Target, acyl carrier protein from Actinomycetota: MTTVAEPAQLHDLIADVLDLDPGTVTDADTPATLPAWTSLRHLQLVVTLEEVYAVSFAYEEVRDVPSIGFLRDLLRGKGAAV

Starting minibinder, 77 residues: SRFARAINRQFRTFRLIYEAFEAGGPPEELERLLRELRRELEQLRRRVERRGVYGAPEEEMEELEELFDELEEEIRQ

This is the structural model for those sequences.
């Protein structure tokens, strides 16, 4: 068995950036459902994901992120095992 | 190191703000984001000073402040 980034790992990273308790975020969450997901925290989240998953985002790719699920799909499209 | 990672994140976050500016993003929002990023840099500087770390981190933080000043000026024009 080779453990790659699992669904809980992505949620835990996001919770950490947003300063939320572990296990409190879901793919259905949005900037509207998570008040801690501010504009600055959004950019910090993006750069954290770039670092952890070794991917790059252009601003236009991440300007409009409607949900964590969308972000997961974007990471998958760049080859991240999420 | 701990400080290297935090500084790198500052540069990467600045890059995203700069790209948003090039894409025609709203100037007031970008200025606010840059002010928030500067506040975080100041917090990082205080942590660096408390630990007595000098040299490369200080030079990089000065570079970041110059980049912030330059973009802030461009946004206001």
């Amino acid at each position: 068995m080779t453990t790659v980034a699992e669904p809980a790992q992505l949620h835990d990273l996001i919770a950490d950036v947003l300063d939320l308790d572990p296990g409190t975020v879901t793919d259905a969450d949005t900037p509207a459902t998570l008040p801690a997901w501010t504009s600055l925290r959004h950019l910090q989240l993006v750069v954290t994901l770039e670092e952890v998953y070794a991917v790059s985002f252009a601003y236009e790719e991440v300007r409009d992120v409607p949900s964590i699920g969308f972000l997961r799909d974007l990471l998958r499209g760049k080859g991240a095992a999420v | 190191s701990r400080f290297a990672r935090a500084i790198n994140r500052q540069f990467r976050t600045f890059r995203l703000i700069y790209e948003a500016f090039e894409a025609g993003g709203p100037p007031e929002e970008l200025e606010r984001l840059l002010r928030e990023l500067r506040r975080e840099l100041e917090q990082l500087r205080r942590r660096v000073e408390r630990r007595g770390v000098y040299g490369a981190p200080e030079e990089e933080m000065e570079e970041l402040e110059e980049l912030f000043d330059e973009l802030e000026e461009e946004i206001r024009q």

The site was a mostly helical face of the target, with a nonpolar strip formed by Leu40, Leu43, Val46, Val47 and Tyr59. The target's polar Ser39 and Gln44 and its acidic Glu50 and Glu51 bordered that strip.

Helix 1 of the starting binder set Leu16, Ile17, Glu19 and Ala20 against the strip and turned Arg5, Arg9, Arg12 and Arg15 toward the acidic residues. Helix 2 used Glu29, Leu33, Glu36 and Glu40 to cover target Ser39, Leu40 and Gln44.

All structures, and whether each edit raised or lowered binding, were computed, with no measurement to confirm them. Each round was built on and compared with the baseline, the best design up to that point.

## Round 1: Position 40

The edit Glu40Asp, in binder helix 2, was predicted to diminish binding. The glutamate had formed a hydrogen bond with target Gln44, whereas the aspartate only grazed that residue. Aspartate carries the same charge on a side chain one methylene shorter, so in this version of the binder it probably fell short of a good bonding geometry. The starting design remained the baseline.

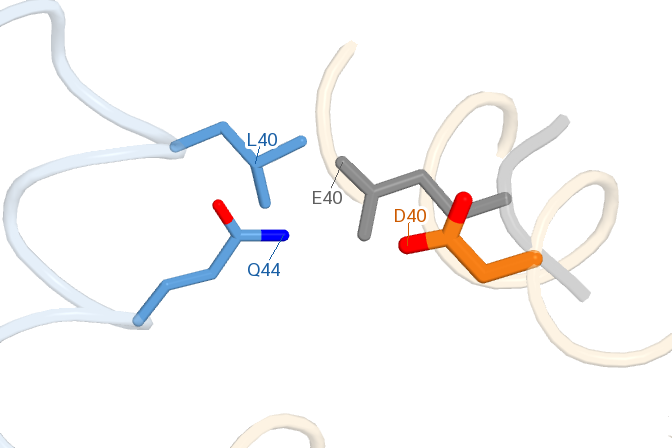
Binder edit Glu40Asp beside target Leu40 and Gln44, with the old side chain in gray, the new one in orange and the target's residues in blue. Throughout, dashed lines are the polar contacts of just the one model drawn; some don't hold up in repeat predictions, and the text doesn't count them.

## Round 2: Positions 9, 19, 36 and 37

Arg9Tyr and Glu19Val in helix 1, combined with Glu36Asn and Leu37Met in helix 2, came out far behind in the prediction. In the baseline, binder Arg9 lay against target Val47 and formed a salt bridge with Glu51. Binder Glu19 rested on target Tyr59 and hydrogen-bonded to its backbone, binder Glu36 covered target Leu40, and binder Leu37 had no lasting contact.

The variant could not be placed reliably on the target. Tyrosine cannot form arginine's salt bridge and a valine side chain cannot hydrogen-bond, so either loss may have mattered. None of the edits was kept.

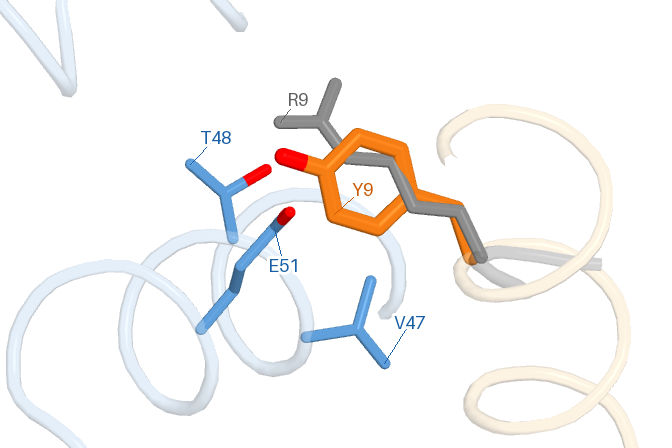
Binder edit Arg9Tyr near target Val47, Thr48 and Glu51, with the variant overlaid on the baseline pose.

## Round 3: Positions 4, 20, 32 and 37

Together, Ala4Leu, Ala20Leu, Arg32Glu and Leu37Gln were expected to reduce affinity. Binder positions 4 and 32 made no consistent contact before or after. Leu20 leaned on target Tyr59 as the alanine had, and Gln37 newly reached target Leu40.

The binder also shifted. Its Arg12 gained a salt bridge with target Glu51, and its Thr13 settled against target Gln44. In exchange, binder Arg9 lost its bridge to Glu51, Arg15 lost its hydrogen bond to the backbone of target Phe57, and Leu16 left target Tyr59. The trade appeared unfavorable, though no single edit could be tied to it, and the baseline stood.

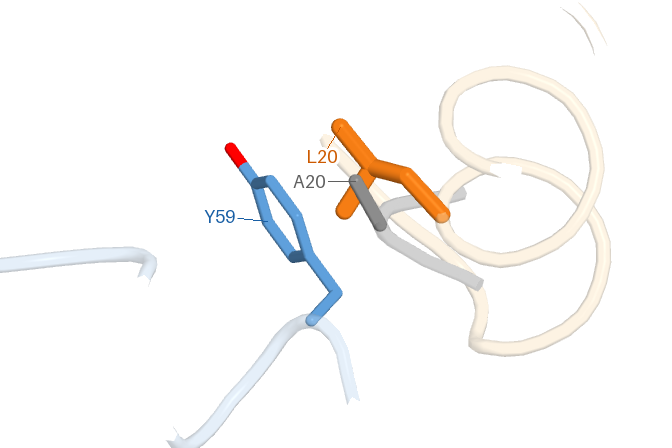
Binder edit Ala20Leu next to target Tyr59.

## Round 4: Positions 16 and 19

The helix 1 pair Leu16Ala and Glu19Gln was predicted to be very harmful. Binder Leu16 had sat among target Leu43, Val46 and Tyr59, while binder Glu19 held the backbone of that tyrosine. No dependable bound arrangement emerged for the variant. Alanine would leave much of the leucine's space empty, whereas glutamine can still hydrogen-bond, so Leu16Ala seemed the likelier cause, although this round did not separate them. Both were dropped.

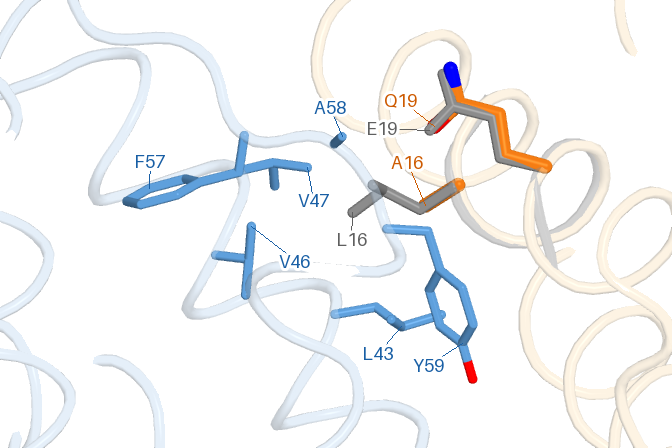
Binder edits Leu16Ala and Glu19Gln overlaid on the baseline pose, near target Leu43, Val46, Phe57 and Tyr59.

## Round 5: Position 16

Leu16Ser, made alone, was expected to reduce affinity sharply. With the leucine gone from its seat on target Leu43, Val46 and Tyr59, the binder's placement became uncertain. Serine is small and polar, and presumably could neither fill the space nor find a partner for its hydroxyl among the nonpolar groups. This isolated edit marked binder Leu16 as an anchor of the modelled interface, and the leucine stayed.

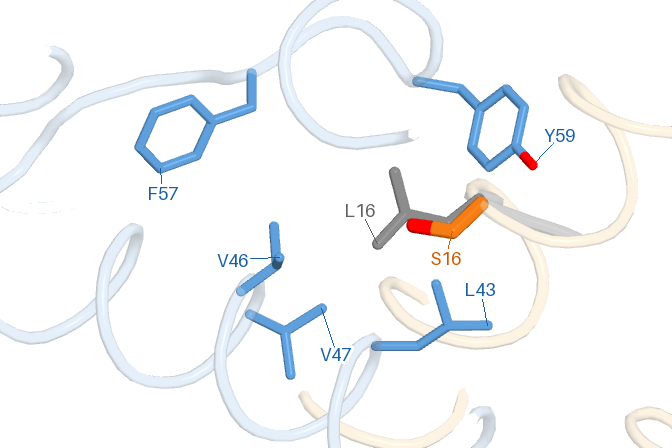
Binder edit Leu16Ser superimposed on the baseline pose, among target Leu43, Val46, Val47 and Tyr59.

## Round 6: Position 33

Leu33Tyr in helix 2 was predicted to diminish binding greatly. The leucine had nestled against target Ser39 and Leu40, and the tyrosine variant gave no trustworthy complex. A long, rigid ring with a polar tip may have been too much for a spot that suited a compact aliphatic side chain. The edit was discarded.

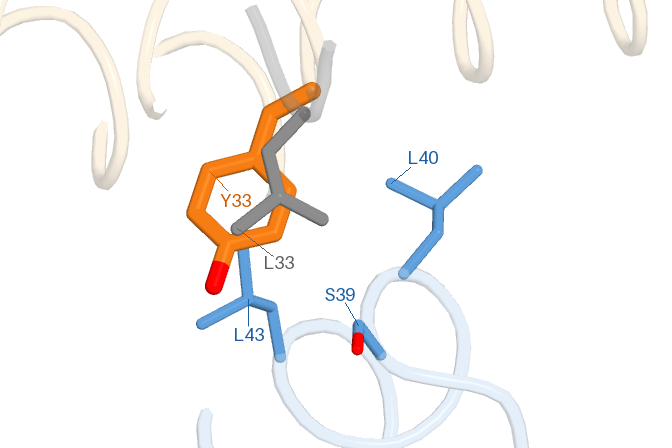
Binder edit Leu33Tyr beside target Ser39, Leu40 and Leu43.

## Round 7: Positions 17 and 20

The variant carrying Ile17Pro and Ala20Ser came out far behind in the prediction. Binder Ile17 had touched target Leu43 and binder Ala20 had touched target Tyr59, but the new contacts could not be established. Proline lacks the backbone NH that a helix needs and probably distorted helix 1 right beside Leu16. Serine also added polarity at a nonpolar contact. Their shares of the loss were unknown, and neither was retained.

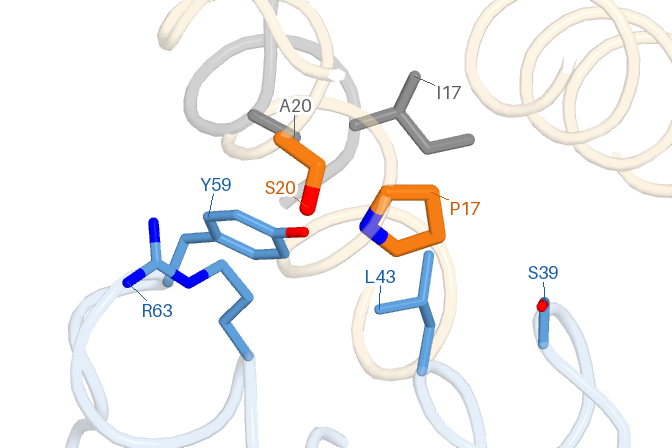
Binder edits Ile17Pro and Ala20Ser overlaid on the baseline pose, with target Ser39, Leu43, Tyr59 and Arg63.

## Round 8: Positions 5, 9, 15 and 40

Arg5Lys, Arg9Gln, Arg15Lys and Glu40Leu were jointly predicted to be strongly harmful. Binder Arg5 and Arg9 had paired with target Glu51, binder Arg15 with target Glu50 and the Phe57 backbone, and binder Glu40 with target Gln44.

The variant had no well-defined position on the target. The lysines preserved charge, although lysine at 15 might not reproduce arginine's simultaneous grip on a carboxylate and the backbone. Glutamine removed the charge at 9, and leucine removed hydrogen bonding at 40. No edit could be blamed individually, and the baseline was unchanged.

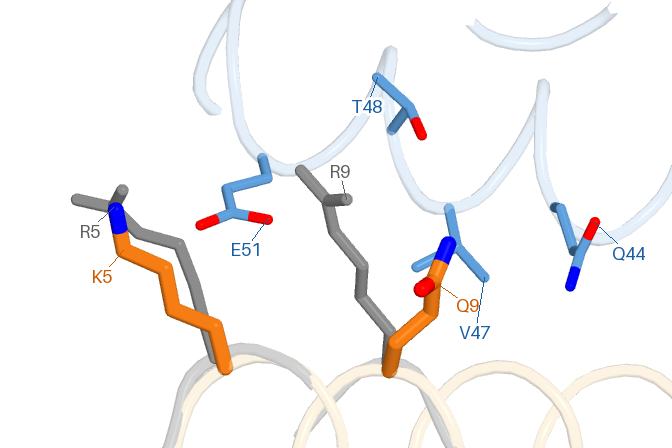
Binder edits Arg9Gln and Arg5Lys near target Gln44, Val47, Thr48 and Glu51.

## Round 9: Positions 29 and 40

Glu29Ser with Glu40His, both in helix 2, was expected to reduce affinity. The glutamates had hydrogen-bonded to target Ser39 and Gln44, respectively. Both replacements can form hydrogen bonds, but serine is much shorter and histidine presents its polar atoms on a rigid ring. A geometric mismatch was plausible, though the modelled complex was too uncertain to show one. The pair was set aside.

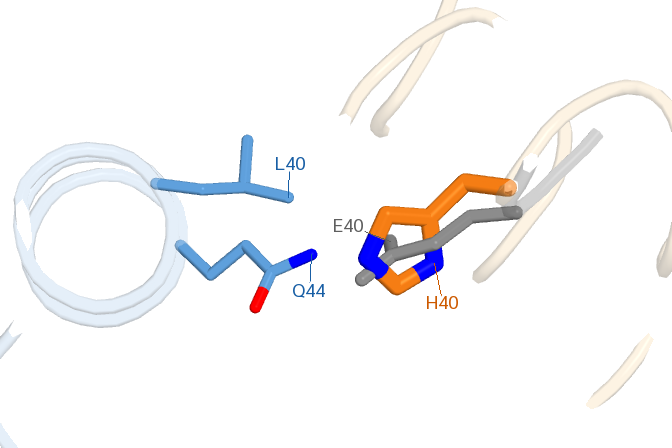
Binder edit Glu40His placed on the baseline pose, beside target Leu40 and Gln44.

## Round 10: Positions 17 and 29

Ile17Glu and Glu29Asp were predicted to diminish binding severely. Binder Ile17 had covered target Leu43, and binder Glu29 had bonded to target Ser39. No reliable pose was found afterward. Burying a carboxylate against leucine is costly, which offered one explanation, and the shorter aspartate may also have missed the serine. Neither edit went forward.

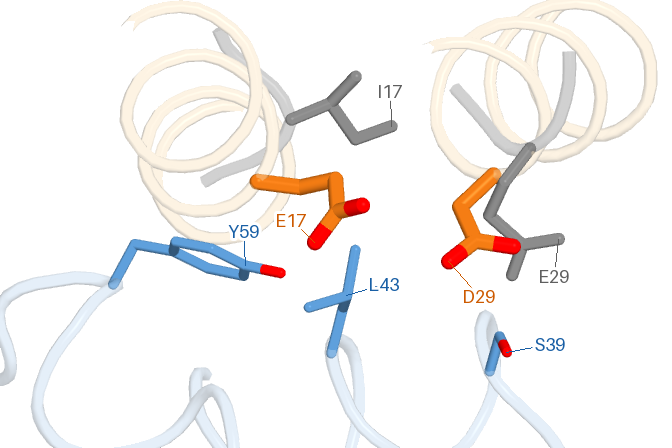
Binder edits Ile17Glu and Glu29Asp superimposed on the baseline pose, with target Ser39, Leu43 and Tyr59.

## Round 11: Positions 15 and 16

Arg15Tyr plus Leu16Trp came out behind in the prediction. Binder Tyr15 kept neither the salt bridge to target Glu50 nor the bond to the Phe57 backbone. Binder Trp16 lay on target Leu43 and Val47, giving up Val46 and Tyr59.

The binder moved, bringing its Arg9 against target Gln44 and breaking that arginine's bridge to Glu51. Binder Arg12 switched from target Glu50 to Glu51, and binder Glu19 lost its bond to the target's Tyr59 backbone. The aromatic pair seemed to preserve some nonpolar contact while displacing the surrounding polar network. It was not adopted.

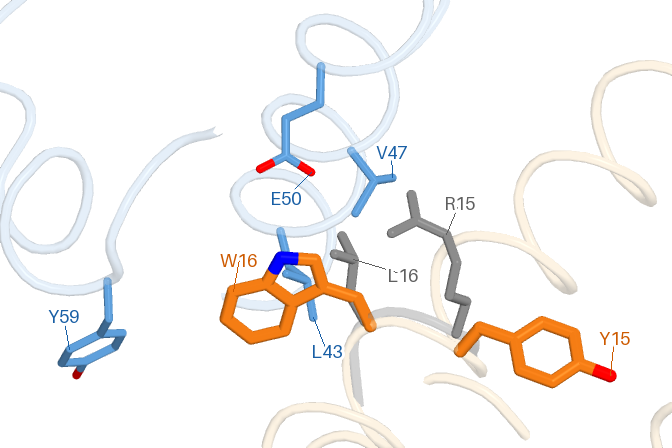
Binder edits Leu16Trp and Arg15Tyr near target Leu43, Val47, Glu50 and Tyr59, with the old binder overlaid on the new pose.

## Round 12: Positions 3, 20, 23 and 40

Phe3His, Ala20Met, Ala23Ile and Glu40Asp together were predicted to boost binding greatly. Binder Ala23 had only brushed target Glu60, but Ile23 rested against both Tyr59 and Glu60. One helical turn away, binder Met20 maintained the contact with that tyrosine. Position 3 stayed out of the interface.

Binder Asp40 hydrogen-bonded to target Gln44 here, unlike in round 1, suggesting that its reach depended on context. Fuller nonpolar coverage of target Tyr59 was a reasonable explanation for the gain, but the credit belonged to the set. All four edits entered the new baseline.

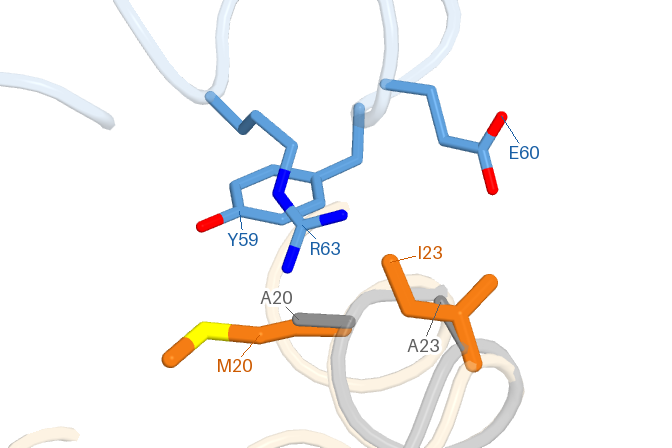
Binder edits Ala23Ile and Ala20Met beside target Tyr59, Glu60 and Arg63.

## Round 13: Position 12

Arg12Phe in helix 1 was predicted to be harmful. The phenylalanine retained the contact with target Val47 but could not form the salt bridge with Glu50. Elsewhere, binder Met20 reached target Leu43, while binder Arg5 lost its bridge to target Glu51. A bulky nonpolar ring may have been a poor neighbor for the acidic patch, disturbing charge pairing beyond its own position. The round 12 design remained the baseline.

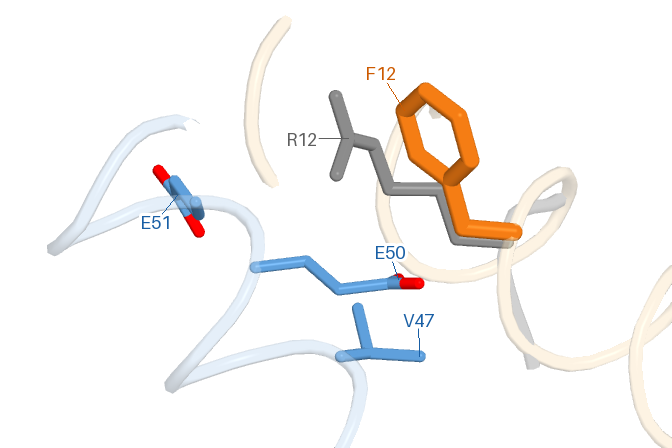
Binder edit Arg12Phe near target Val47, Glu50 and Glu51.

## Round 14: Position 13

Thr13Val was expected to enhance affinity. The helix 1 threonine had only skimmed target Leu40, Leu43, Gln44 and Val47, whereas valine fitted closely against Leu43, Gln44 and Val47. The two side chains have nearly the same shape, with a methyl in place of the hydroxyl, so the gain probably came from a better match to this largely nonpolar surface. Val13 joined the baseline.

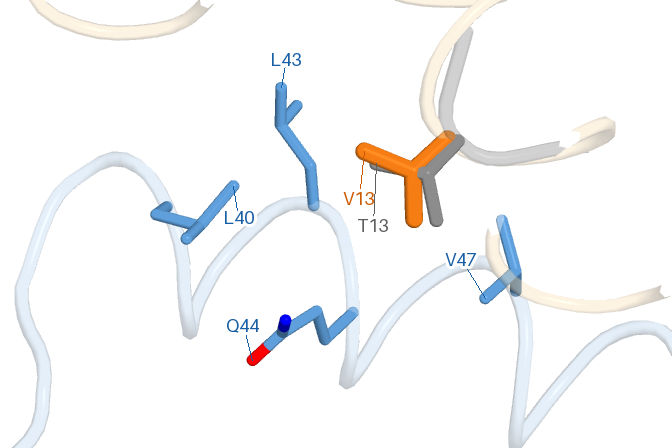
Binder edit Thr13Val among target Leu40, Leu43, Gln44 and Val47.

## Round 15: Positions 5 and 12

Arg5Lys with Arg12Gly came out ahead in the prediction. Binder Lys5 preserved the salt bridge to target Glu51, though without the arginine's additional packing. Binder Gly12 lost the bridge to target Glu50 and scarcely reached Val47.

These contacts did not explain the gain, and glycine usually destabilizes a helix. The result did suggest that the salt bridge from position 12 was dispensable, and that the trouble in round 13 involved more than lost charge. Both edits were carried forward.

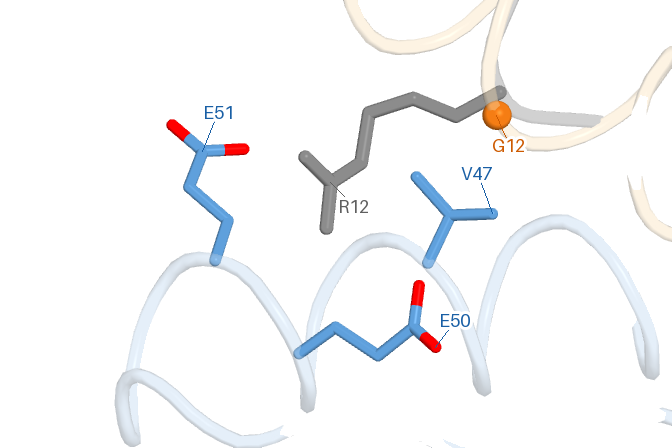
Binder edit Arg12Gly beside target Val47, Glu50 and Glu51.

## Round 16: Positions 19 and 29

The combination of Glu19Arg and Glu29Leu was predicted to diminish binding. Binder Arg19 still lay on target Tyr59 and gained a salt bridge with Glu60, but the hydrogen bond to the tyrosine's backbone disappeared. Binder Leu29 could not hydrogen-bond to target Ser39 and hardly met it. Binder Arg15 also lost its bond to the target's Phe57 backbone, and binder Ile23 parted from target Glu60. The new charge pair apparently did not make up for these losses, and both edits were rejected.

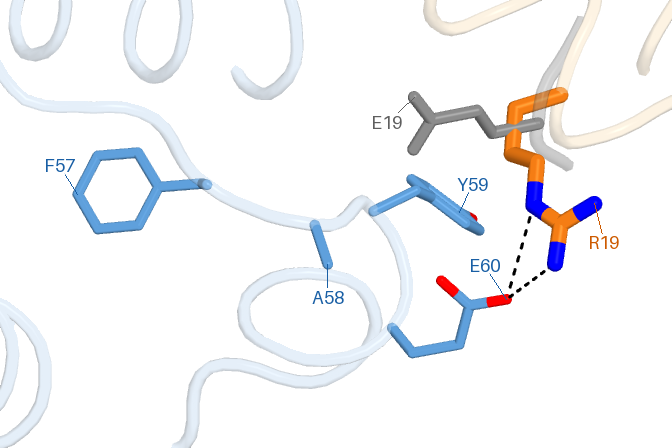
Binder edit Glu19Arg near target Phe57, Ala58, Tyr59 and Glu60.

## The resulting design

The best design overall came from round 15: SRHAKAINRQFGVFRLIYEMFEIGGPPEELERLLRELRRDLEQLRRRVERRGVYGAPEEEMEELEELFDELEEEIRQ

It carried Phe3His, Arg5Lys, Arg12Gly, Thr13Val, Ala20Met, Ala23Ile and Glu40Asp. It came out far ahead of the starting design in the prediction, and its interface was modelled with confidence.

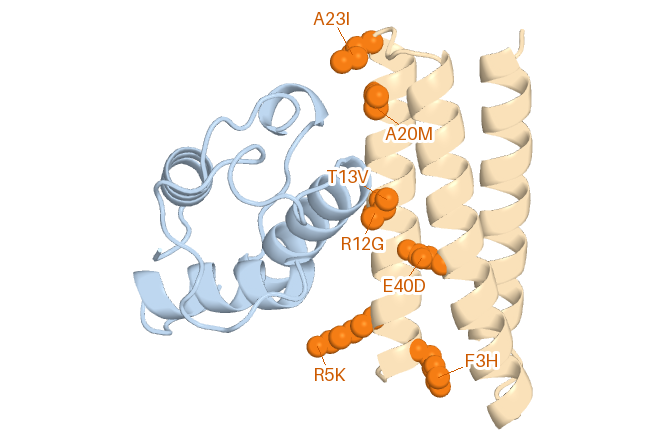
The whole final complex, with the target in pale blue, the binder in pale orange and the side chains that differ from the start as orange spheres.

## What the predictions favored

At the center, the predictions favored aliphatic binder side chains: Leu16 on target Leu43, Val46 and Tyr59, Val13 on target Leu43, Gln44 and Val47, and Leu33 on target Ser39 and Leu40. Single edits supported each of these. Binder Ile17 on target Leu43, and binder Met20 and Ile23 on target Tyr59, extended the nonpolar surface, though their support came only from combined edits.

Around that center, the favored binder offered positive charge from Lys5 and Arg9 to target Glu51, and from Arg15 to target Glu50. Binder Arg15 and Glu19 also hydrogen-bonded to the target backbone at Phe57 and Tyr59. On helix 2, Glu29 bonded to target Ser39, Glu36 covered target Leu40, and an acidic residue at 40 met target Gln44, with aspartate doing so only in some backgrounds.

The predictions disfavored a small polar residue at binder position 16, tyrosine at 33 and phenylalanine at 12, although position 12 did not need its arginine. Combined edits further argued against proline or charge at 17, an aromatic pair at 15 and 16, and giving up the hydrogen bonds to the target's backbone in exchange for a new salt bridge.